# Minibinder variants against the CyaB peptidase C39 domain

The target was the peptidase C39 domain of CyaB, the cyclolysin secretion/processing ATP-binding protein of Bordetella pertussis.

Target sequence: QCASVPDSGLLCLVMLARYHGLAADPEQLRHEFAEQAFCSETIQLAARRVGLKVRRHRPAPARLPRAPLPAIALDRQGGYFVLARFEPGADQAVLIQRPGQAPARLGQAEFEALWAGELLLC

Starting binder: NNEEIMAFFDEDDDPNGPPDRPPSMTFEQAEEAAENFTEQIRQGLKEGIVRPSDVHIFFLFFGTAIVGMLAREERREMRREIKRNLLEVAAEQ

Computed backbone of the complex, before any changes:
């Protein structure tokens, strides 16, 4: 096992739940949903369990400054990361954080190359 | 809020909780990751990429992911180490 972070969707959910002051235990959620991969559908089910309402959206990139952030975003490799901030007018306007890593600031083109076009919004 | 975030770093794992997954990271690997993360946060603060008000949240996100990759008996110590790093960085601000 290399430095990759398994269960990125579950971890992003727990990160957001705790951001909202909700109790979320990743091991309890892994146990409860053990037969399922943490795709967007499973993330929505697990979110409901911890009291967080999460809806899948596919907004155009131009709509991102109005989105309720932080949100869970799907990358093109099927993993998930947190879209933490969008700062319009900045050269690198997009602030993200992958589970287990430092936040990174991306330009719009870099973000669009990473992002598969799906957000899970609270 | 920062007080709710800090509570994560004081948690203990339930010894009678559900079966744990095999660890995917050694304690030494997690220590190295935590040092690298902390320095990246310091650099981000210096460069304006990270705002001081975001420090607690980003440490929470990092800690949530890293601690979950460790053996259960190592998690408390790693939470304490990451908490110390967070408090150091916050005090520098």
């Amino acid at each position: 096992q290399c430095a990759s972070v398994p269960d990125s969707g579950l971890l992003c959910l727990v990160m957001l739940a705790r951001y909202h002051g909700l109790a979320a235990d990743p091991e309890q959620l892994r146990h409860e949903f053990a037969e399922q991969a943490f795709c967007s559908e499973t993330i929505q089910l697990a979110a409901r369990r911890v009291g967080l309402k999460v809806r899948r959206h596919r907004p155009a990139p131009a709509r991102l400054p109005r989105a309720p952030l932080p949100a869970i975003a799907l990358d093109r490799q099927g993993g998930y990361f947190v879209l933490a901030r969008f700062e319009p007018g900045a050269d690198q306007a997009v602030l993200i954080q992958r589970p287990g890593q430092a936040p990174a600031r991306l330009g719009q083109a870099e973000f669009e190359a990473l992002w598969a076009g799906e957000l899970l919004l609270c | 809020n920062n007080e709710e975030i800090m509570a994560f770093f004081d948690e203990d794992d339930d010894p009678n909780g559900p079966p744990d997954r095999p660890p995917s990271m050694t304690f030494e690997q997690a220590e190295e990751a935590a040092e690298n993360f902390t320095e990246q946060i310091r650099q981000g603060l210096k460069e304006g990429i990270v705002r001081p008000s975001d420090v607690h949240i980003f440490f929470l996100f990092f800690g949530t992911a890293i601690v979950g990759m460790l053996a259960r008996e190592e998690r408390r110590e790693m939470r304490r180490e990451i908490k110390r790093n967070l408090l150091e960085v916050a005090a520098e601000q």

All structures and binding effects described here were computed, and none is an experimental measurement.

## D20E/D54E/F58I

The starting binder served as the first reference, meaning the best design so far. Its D20 lay near target E27, D54 formed a salt bridge with target R85, and F58 nestled among target A84, L95, Q97 and P103. For this mutant, the model expected binding to fall sharply. It found no reliable pose. Since both acidic swaps kept their charge, losing the aromatic ring was the likeliest cause.

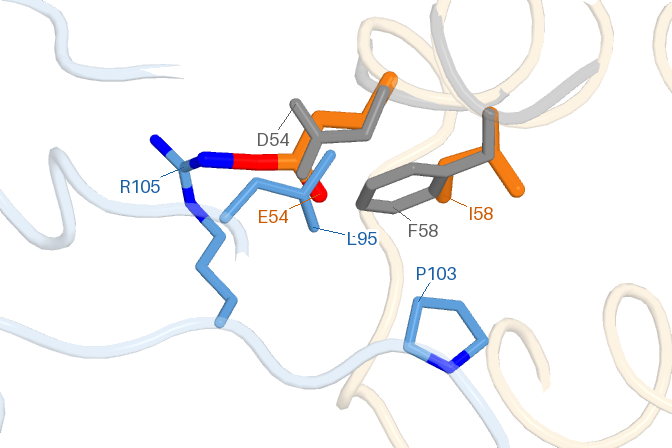
F58I and D54E with target L95, P103 and R105, the old binder overlaid on the new pose (old side chains gray, new ones orange, target residues blue). Each close-up shows one of several predicted models, with close polar atoms joined by dashes; the description keeps to bonds found in a majority of the models.

## I41W/F58Q/M69Y

Binder I41 and F58 both touched target P103, while M69 rested on target V5. Carrying these mutations, the binder was predicted to bind far worse than the reference. It could not be placed with confidence. Polar glutamine probably suited the largely nonpolar F58 site poorly, though the two bulky additions could also have interfered.

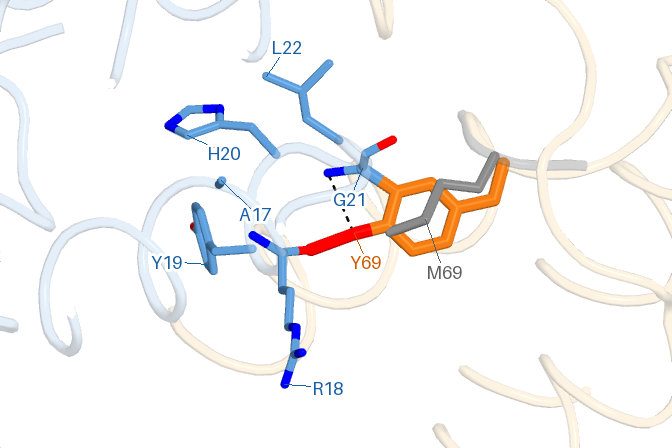
M69Y with target residues A17 to L22, the old binder overlaid on the new pose.

## R21K/Q40F/R75K

Binder R21 and R75 formed salt bridges with target D7 and E27 respectively, and Q40 touched target A102. This mutant's predicted affinity sank far below the reference. No dependable complex emerged, so the effects of the shorter lysines and the larger phenylalanine could not be separated.

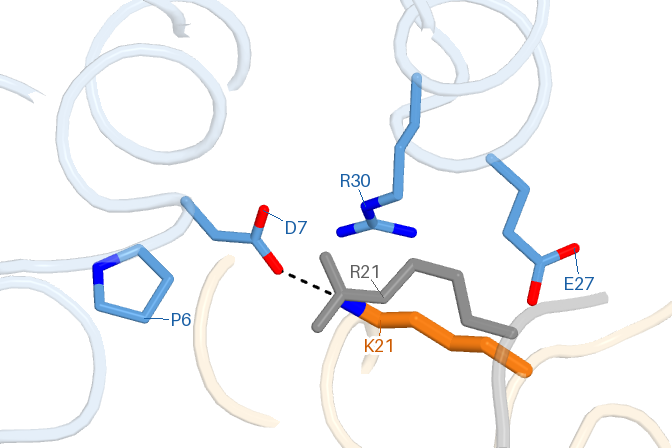
R21K with target P6, D7, E27 and R30.

## D20G/R21K/I57M

Binder D20 faced the like charge of target E27, R21 paired with target D7, and I57 leaned on target Y19. Here the model expected binding to rise greatly, and the mutant became the reference.

M57 reached target P70 as well as Y19, and binder N1, I5 and L60 also gained contacts with Y19. K21 lost the D7 bridge. Relief of repulsion at position 20 and fuller packing around the flexible methionine were plausible causes, though neither was isolated.

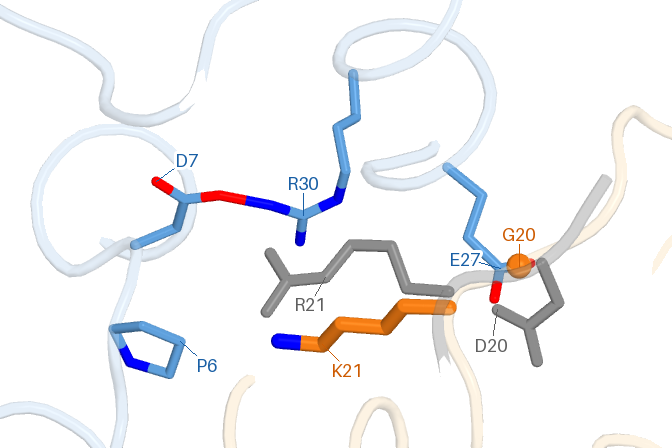
R21K and D20G with target P6, D7, E27 and R30.

## P18Y/Q40L/F61Q

Binder P18 touched target Q28 and H31, and Q40 touched target A102. F61, on helix 3, sat among target L11, C12, M15, V82 and Q97 to P99. With these mutations, the binder was modelled as binding far worse than the reference. Its pose was uncertain, most likely because glutamine could not fill the hydrophobic pocket that had held the ring.

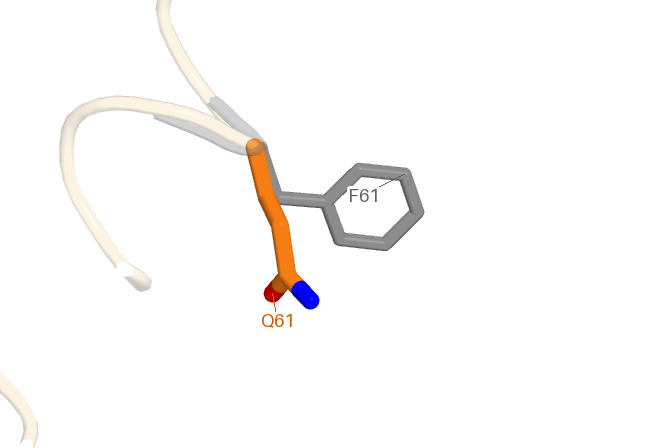
F61Q, with the old binder overlaid on the new pose.

## P18D/F62Y/A65G

Binder P18 lay against target Q28 and H31, while F62 and A65 met the target loop at G100 and P99. Predicted affinity stayed about level, and the reference was kept. Y62 added target Q101, but D18 and G65 made little contact, and the bridge from binder E11 to target R18 disappeared. Gains and losses may have cancelled.

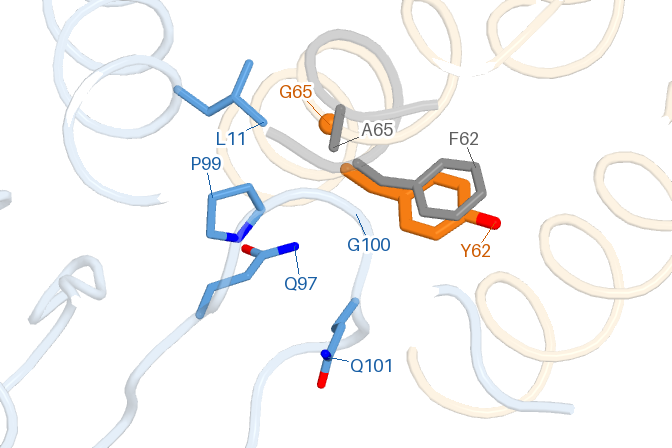
F62Y and A65G with target L11, Q97, P99, G100 and Q101.

## R51D/M57G/L60V

Binder R51 lay on target R85 and paired with target E87. M57 covered target Y19 and P70, and L60 covered target M15, R18 and Y19. The model expected a steep fall in binding. It gave no trustworthy pose. Shrinking two helix 3 side chains probably stripped the packing around Y19, and D51 may have repelled E87.

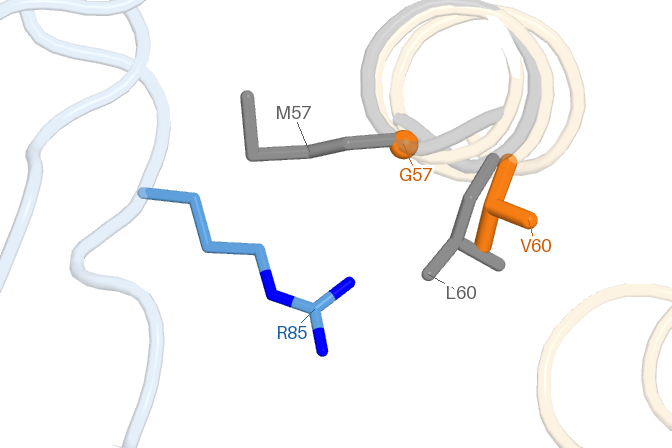
M57G and L60V with target R85, the old binder overlaid on the new pose.

## Q40V/I49W/F62N

Binder Q40 touched target A102, I49 made a backbone hydrogen bond to target R105, and F62 lay on target G100. Carrying these mutations, the binder was predicted to bind like the reference, which stayed in place. V40 kept its contact and W49 spread across target L95, P103 and R105, while N62 only grazed the target. The added tryptophan surface perhaps offset the lost ring.

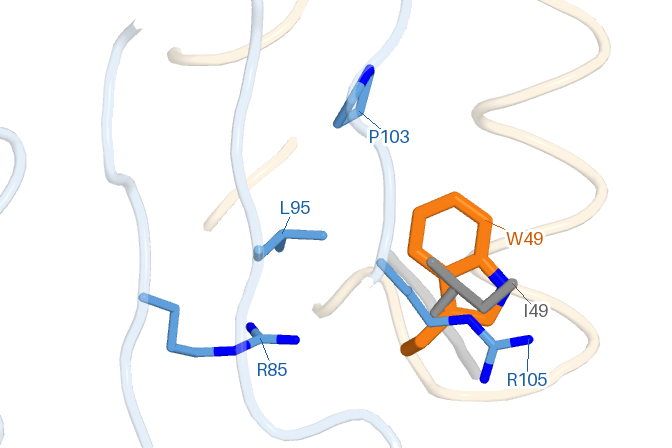
I49W with target R85, L95, P103 and R105.

## V50Y/L60M/T64M

Binder V50 hardly reached target P103, L60 contacted target M15, R18 and Y19, and T64 met target V14. This mutant's computed affinity dropped below the reference.

Y50 gained target L95 and a hydrogen bond to the P103 backbone, and M64 spanned target V14, M15 and R18. However, binder M60 and I5 lost target Y19, and F8 lost target R18. The larger side chains may have displaced more useful packing.

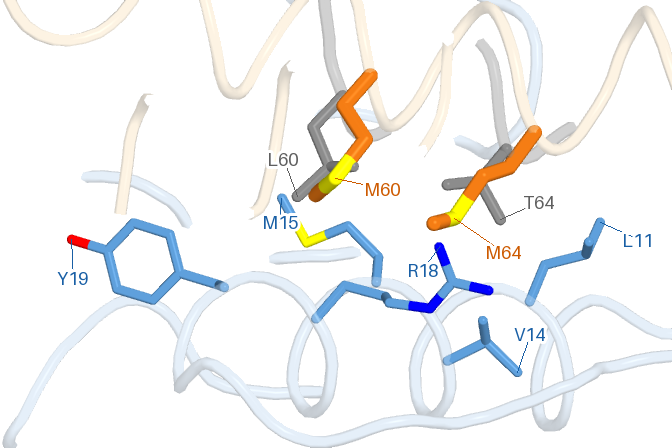
T64M and L60M with target L11, V14, M15, R18 and Y19.

## K21R/D54E/F62Y

Binder K21 rested against target R30, D54 paired with target R85, and F62 touched target G100. The model expected binding to rise, and this mutant became the reference. R21 regained the salt bridge to target D7, E54 kept the one to R85, and Y62 extended to target Q101. Arginine's longer reach and tyrosine's extra contact could both have helped.

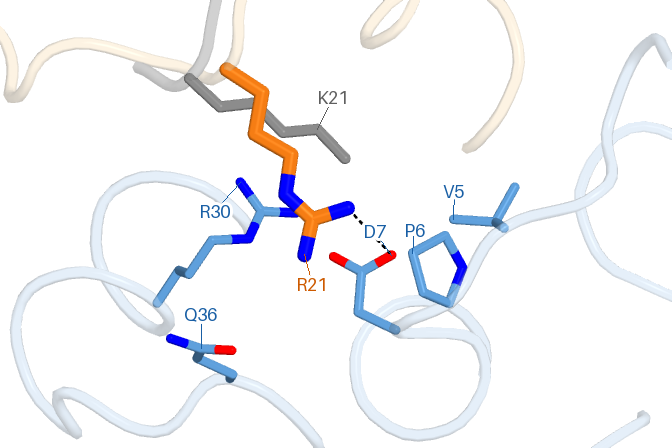
K21R with target V5, P6, D7, R30 and Q36.

## E4A/T64I/G68S

Binder E4 touched target G21, T64 sat on target V14 and M15, and G68 had no lasting contact. With these mutations, the binder was predicted to bind better than the reference and replaced it. I64 added target R18, while A4 and S68 only brushed the target. Exchanging threonine's hydroxyl for hydrocarbon probably suited this nonpolar helix face, although it was not tested alone.

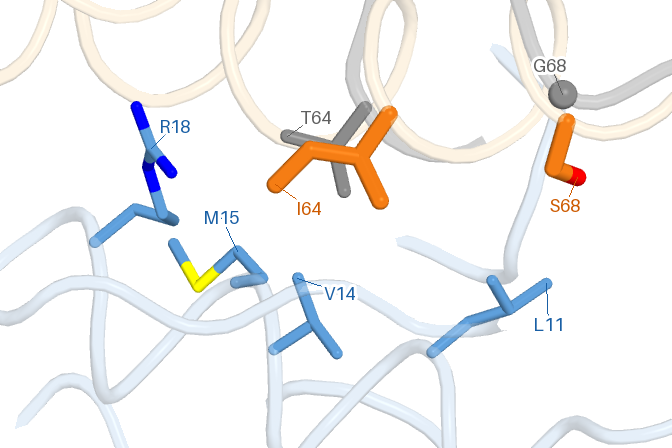
T64I and G68S with target L11, V14, M15 and R18.

## P18Y/F37S/S68I

Binder P18 touched target Q28 and H31, F37 on helix 2 covered target Q101 and A102, and S68 grazed target L11. Modelled affinity sank far below the reference.

The binder shifted, with Y18 moving to target V5 and P6, and I68 meeting target L11, V14 and P26. S37 held no stable contact, and binder F8 and E11 let go of target R18. Losing a ring on one side while adding bulk on the other may have unseated it.

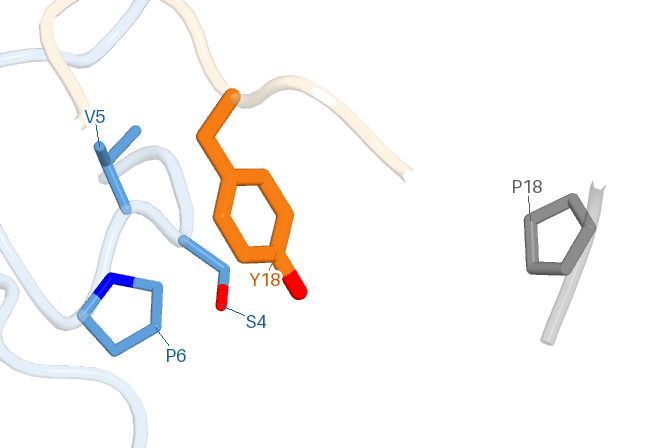
P18Y with target S4, V5 and P6, the old binder overlaid on the new pose.

## R21A/I49D/I64W

Binder R21 bridged to target D7 and E35, I49 lay on target R105, and I64 covered target V14, M15 and R18. For this set, the model expected binding to fall a long way.

A21 lost both bridges, D49 gained one with R105, and W64 additionally reached target L11 and P26. The missing arginine, crowding by tryptophan, or both probably outweighed the new contacts.

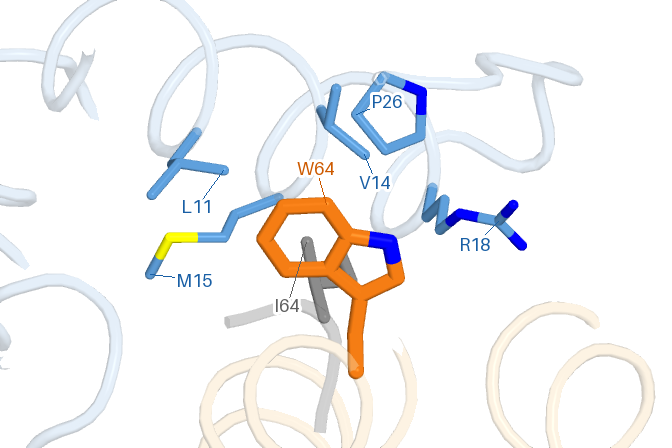
I64W with target L11, V14, M15, R18 and P26.

## G20S/R21K/I49V

Binder G20 scarcely met target E27, R21 paired with target D7 and E35, and I49 contacted target R85 and R105. The mutant was predicted to bind like the reference and was not carried forward. S20 hydrogen-bonded to E27, K21 kept the D7 bridge without E35, and V49 preserved its predecessor's contacts. These loop positions seemed tolerant of conservative changes.

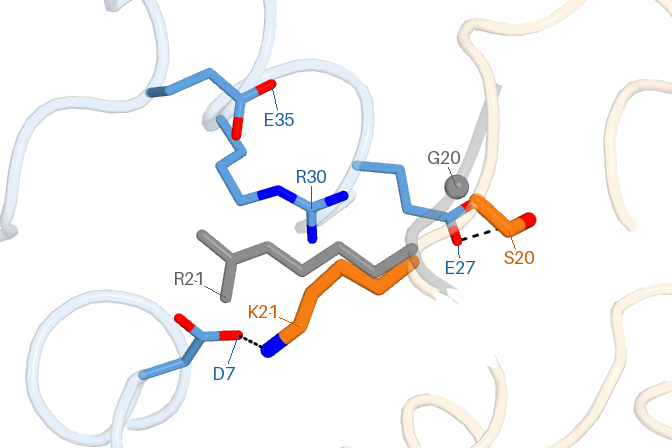
R21K and G20S with target D7, E27, R30 and E35.

## F8Y/G20E/A90L

Binder F8 lay against target R18, G20 skimmed target E27, and A90 had no stable partner on the target. Expected affinity stayed about level, leaving the reference unchanged. Y8 kept R18, and E20 and L90 added nothing firm. An acid at position 20 thus appeared tolerable, which weakened charge repulsion as the explanation for the earlier gain with D20G/R21K/I57M.

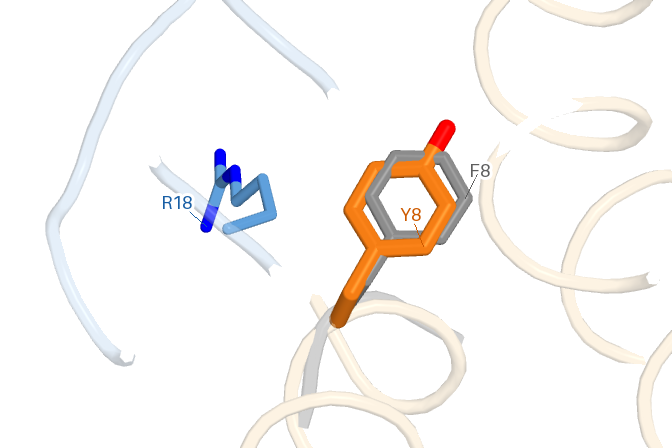
F8Y with target R18.

## P18E/G20E/Y62F

Binder P18 touched target Q28 and H31, G20 lay beside target E27, and Y62 covered target G100 and Q101. The model expected binding to hold, and the reference remained. E18 kept proline's partners and added E27, while F62 gave up Q101. The tyrosine hydroxyl seemed dispensable in this combination.

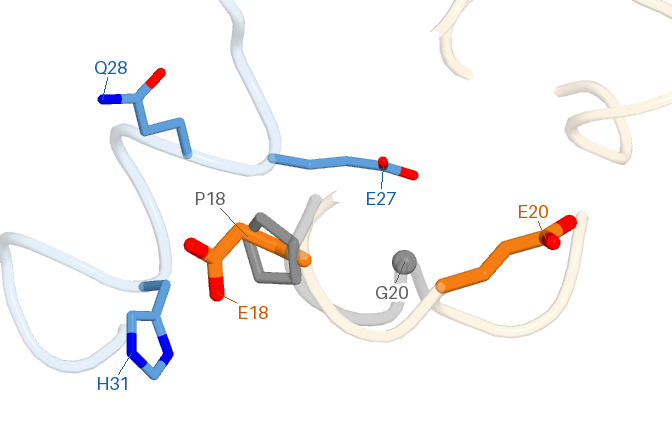
P18E and G20E with target E27, Q28 and H31.

## A7D/F8D/E54V

Binder A7 grazed target R18, F8 pressed against it, and E54 formed a salt bridge with target R85. Carrying these mutations, the binder was predicted to bind far worse than the reference. No convincing pose was found. Two new acids near R18 apparently could not make up for losing both the ring and the R85 bridge.

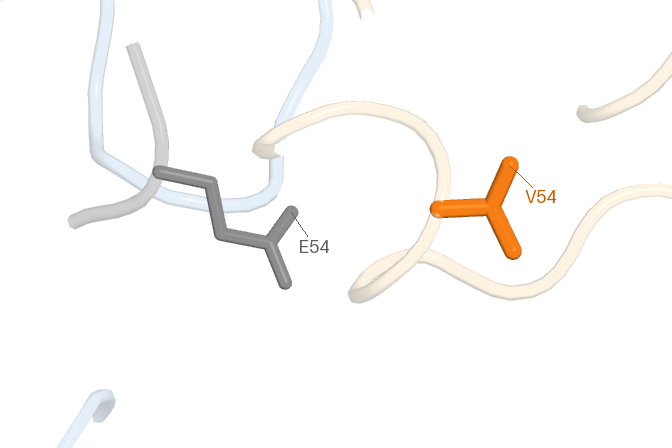
E54V, with the old binder overlaid on the new pose.

## P18E/R21K/Y62F

Binder P18 met target Q28 and H31, R21 paired with target D7 and E35, and Y62 lay over target G100 and Q101. Computed affinity stayed close to the reference, which was retained. E18 added target E27, K21 lost E35, and F62 lost Q101. A positive charge at 21 and a ring at 62 probably preserved what mattered.

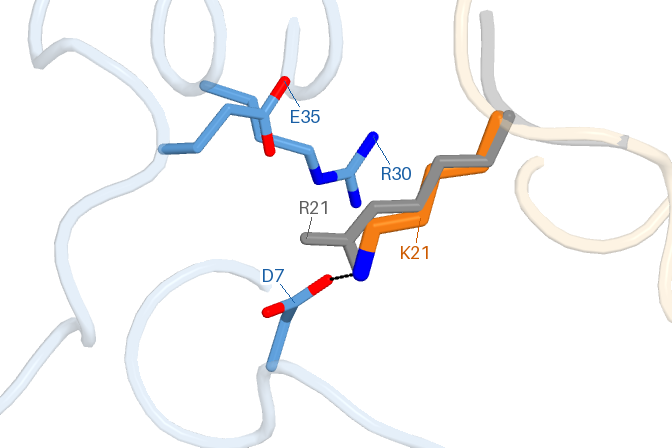
R21K with target D7, R30 and E35.

## N1W/R21D/E54D

Binder N1 lightly touched target Y19, R21 bridged to target D7 and E35, and E54 both lay against and paired with target R85. The model expected binding to fall.

W1 contacted target Y19 and H20. D21 traded both acidic partners for a bridge to target R30, and the shorter D54 kept its bridge but lost its packing. The charge reversal was a likely cost, though binder Y62 and I64 also lost contacts.

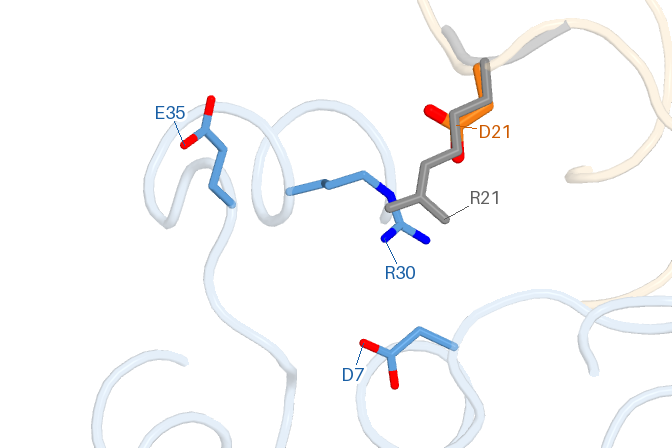
R21D with target D7, R30 and E35.

## E4A/D20G/D54E/I57M/F62Y/T64I/G68S

The best design overall was the reference established by E4A/T64I/G68S, predicted to bind far better than the start and modelled with a confident interface. It also carried D20G, D54E, I57M and F62Y, with position 21 restored to arginine.

Final binder: NNEAIMAFFDEDDDPNGPPGRPPSMTFEQAEEAAENFTEQIRQGLKEGIVRPSEVHMFFLFYGIAIVSMLAREERREMRREIKRNLLEVAAEQ

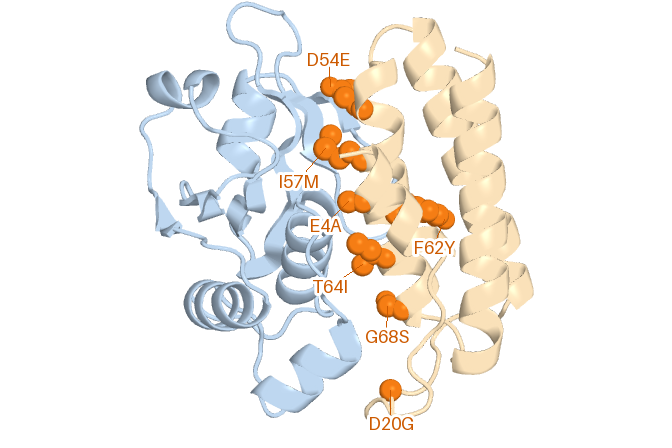
The whole final complex, with the target pale blue, the binder pale orange and side chains that differ from the start as orange spheres.

## What the predictions favored

Binder helix 3 carried the core of the interface. The predictions favored phenylalanine at 58, against target A84, L95, Q97 and P103, and at 61, in the pocket around target M15 and V82. Medium-sized hydrophobic residues (M57, L60 and I64) suited the target helix bearing V14, M15, R18 and Y19. Either phenylalanine or tyrosine served at 62.

Around that core, the favored binders had arginine or lysine at 21 near target D7, an acid at 54 for target R85, and aromatic rings at 8 and 37 for target R18 and A102 respectively. Binder loop positions 18, 20 and 49 accepted several side chains.

Because mutations came in groups, the changes to avoid were inferred from the sets predicted to bind worse. These included removing the ring at 8, 37, 58 or 61, shrinking 57 and 60, discarding the favored charge at 21 or 54, and placing tyrosine at 18 or tryptophan at 64. Extra contacts from larger side chains did not improve predicted binding when established packing or salt bridges were lost along the way.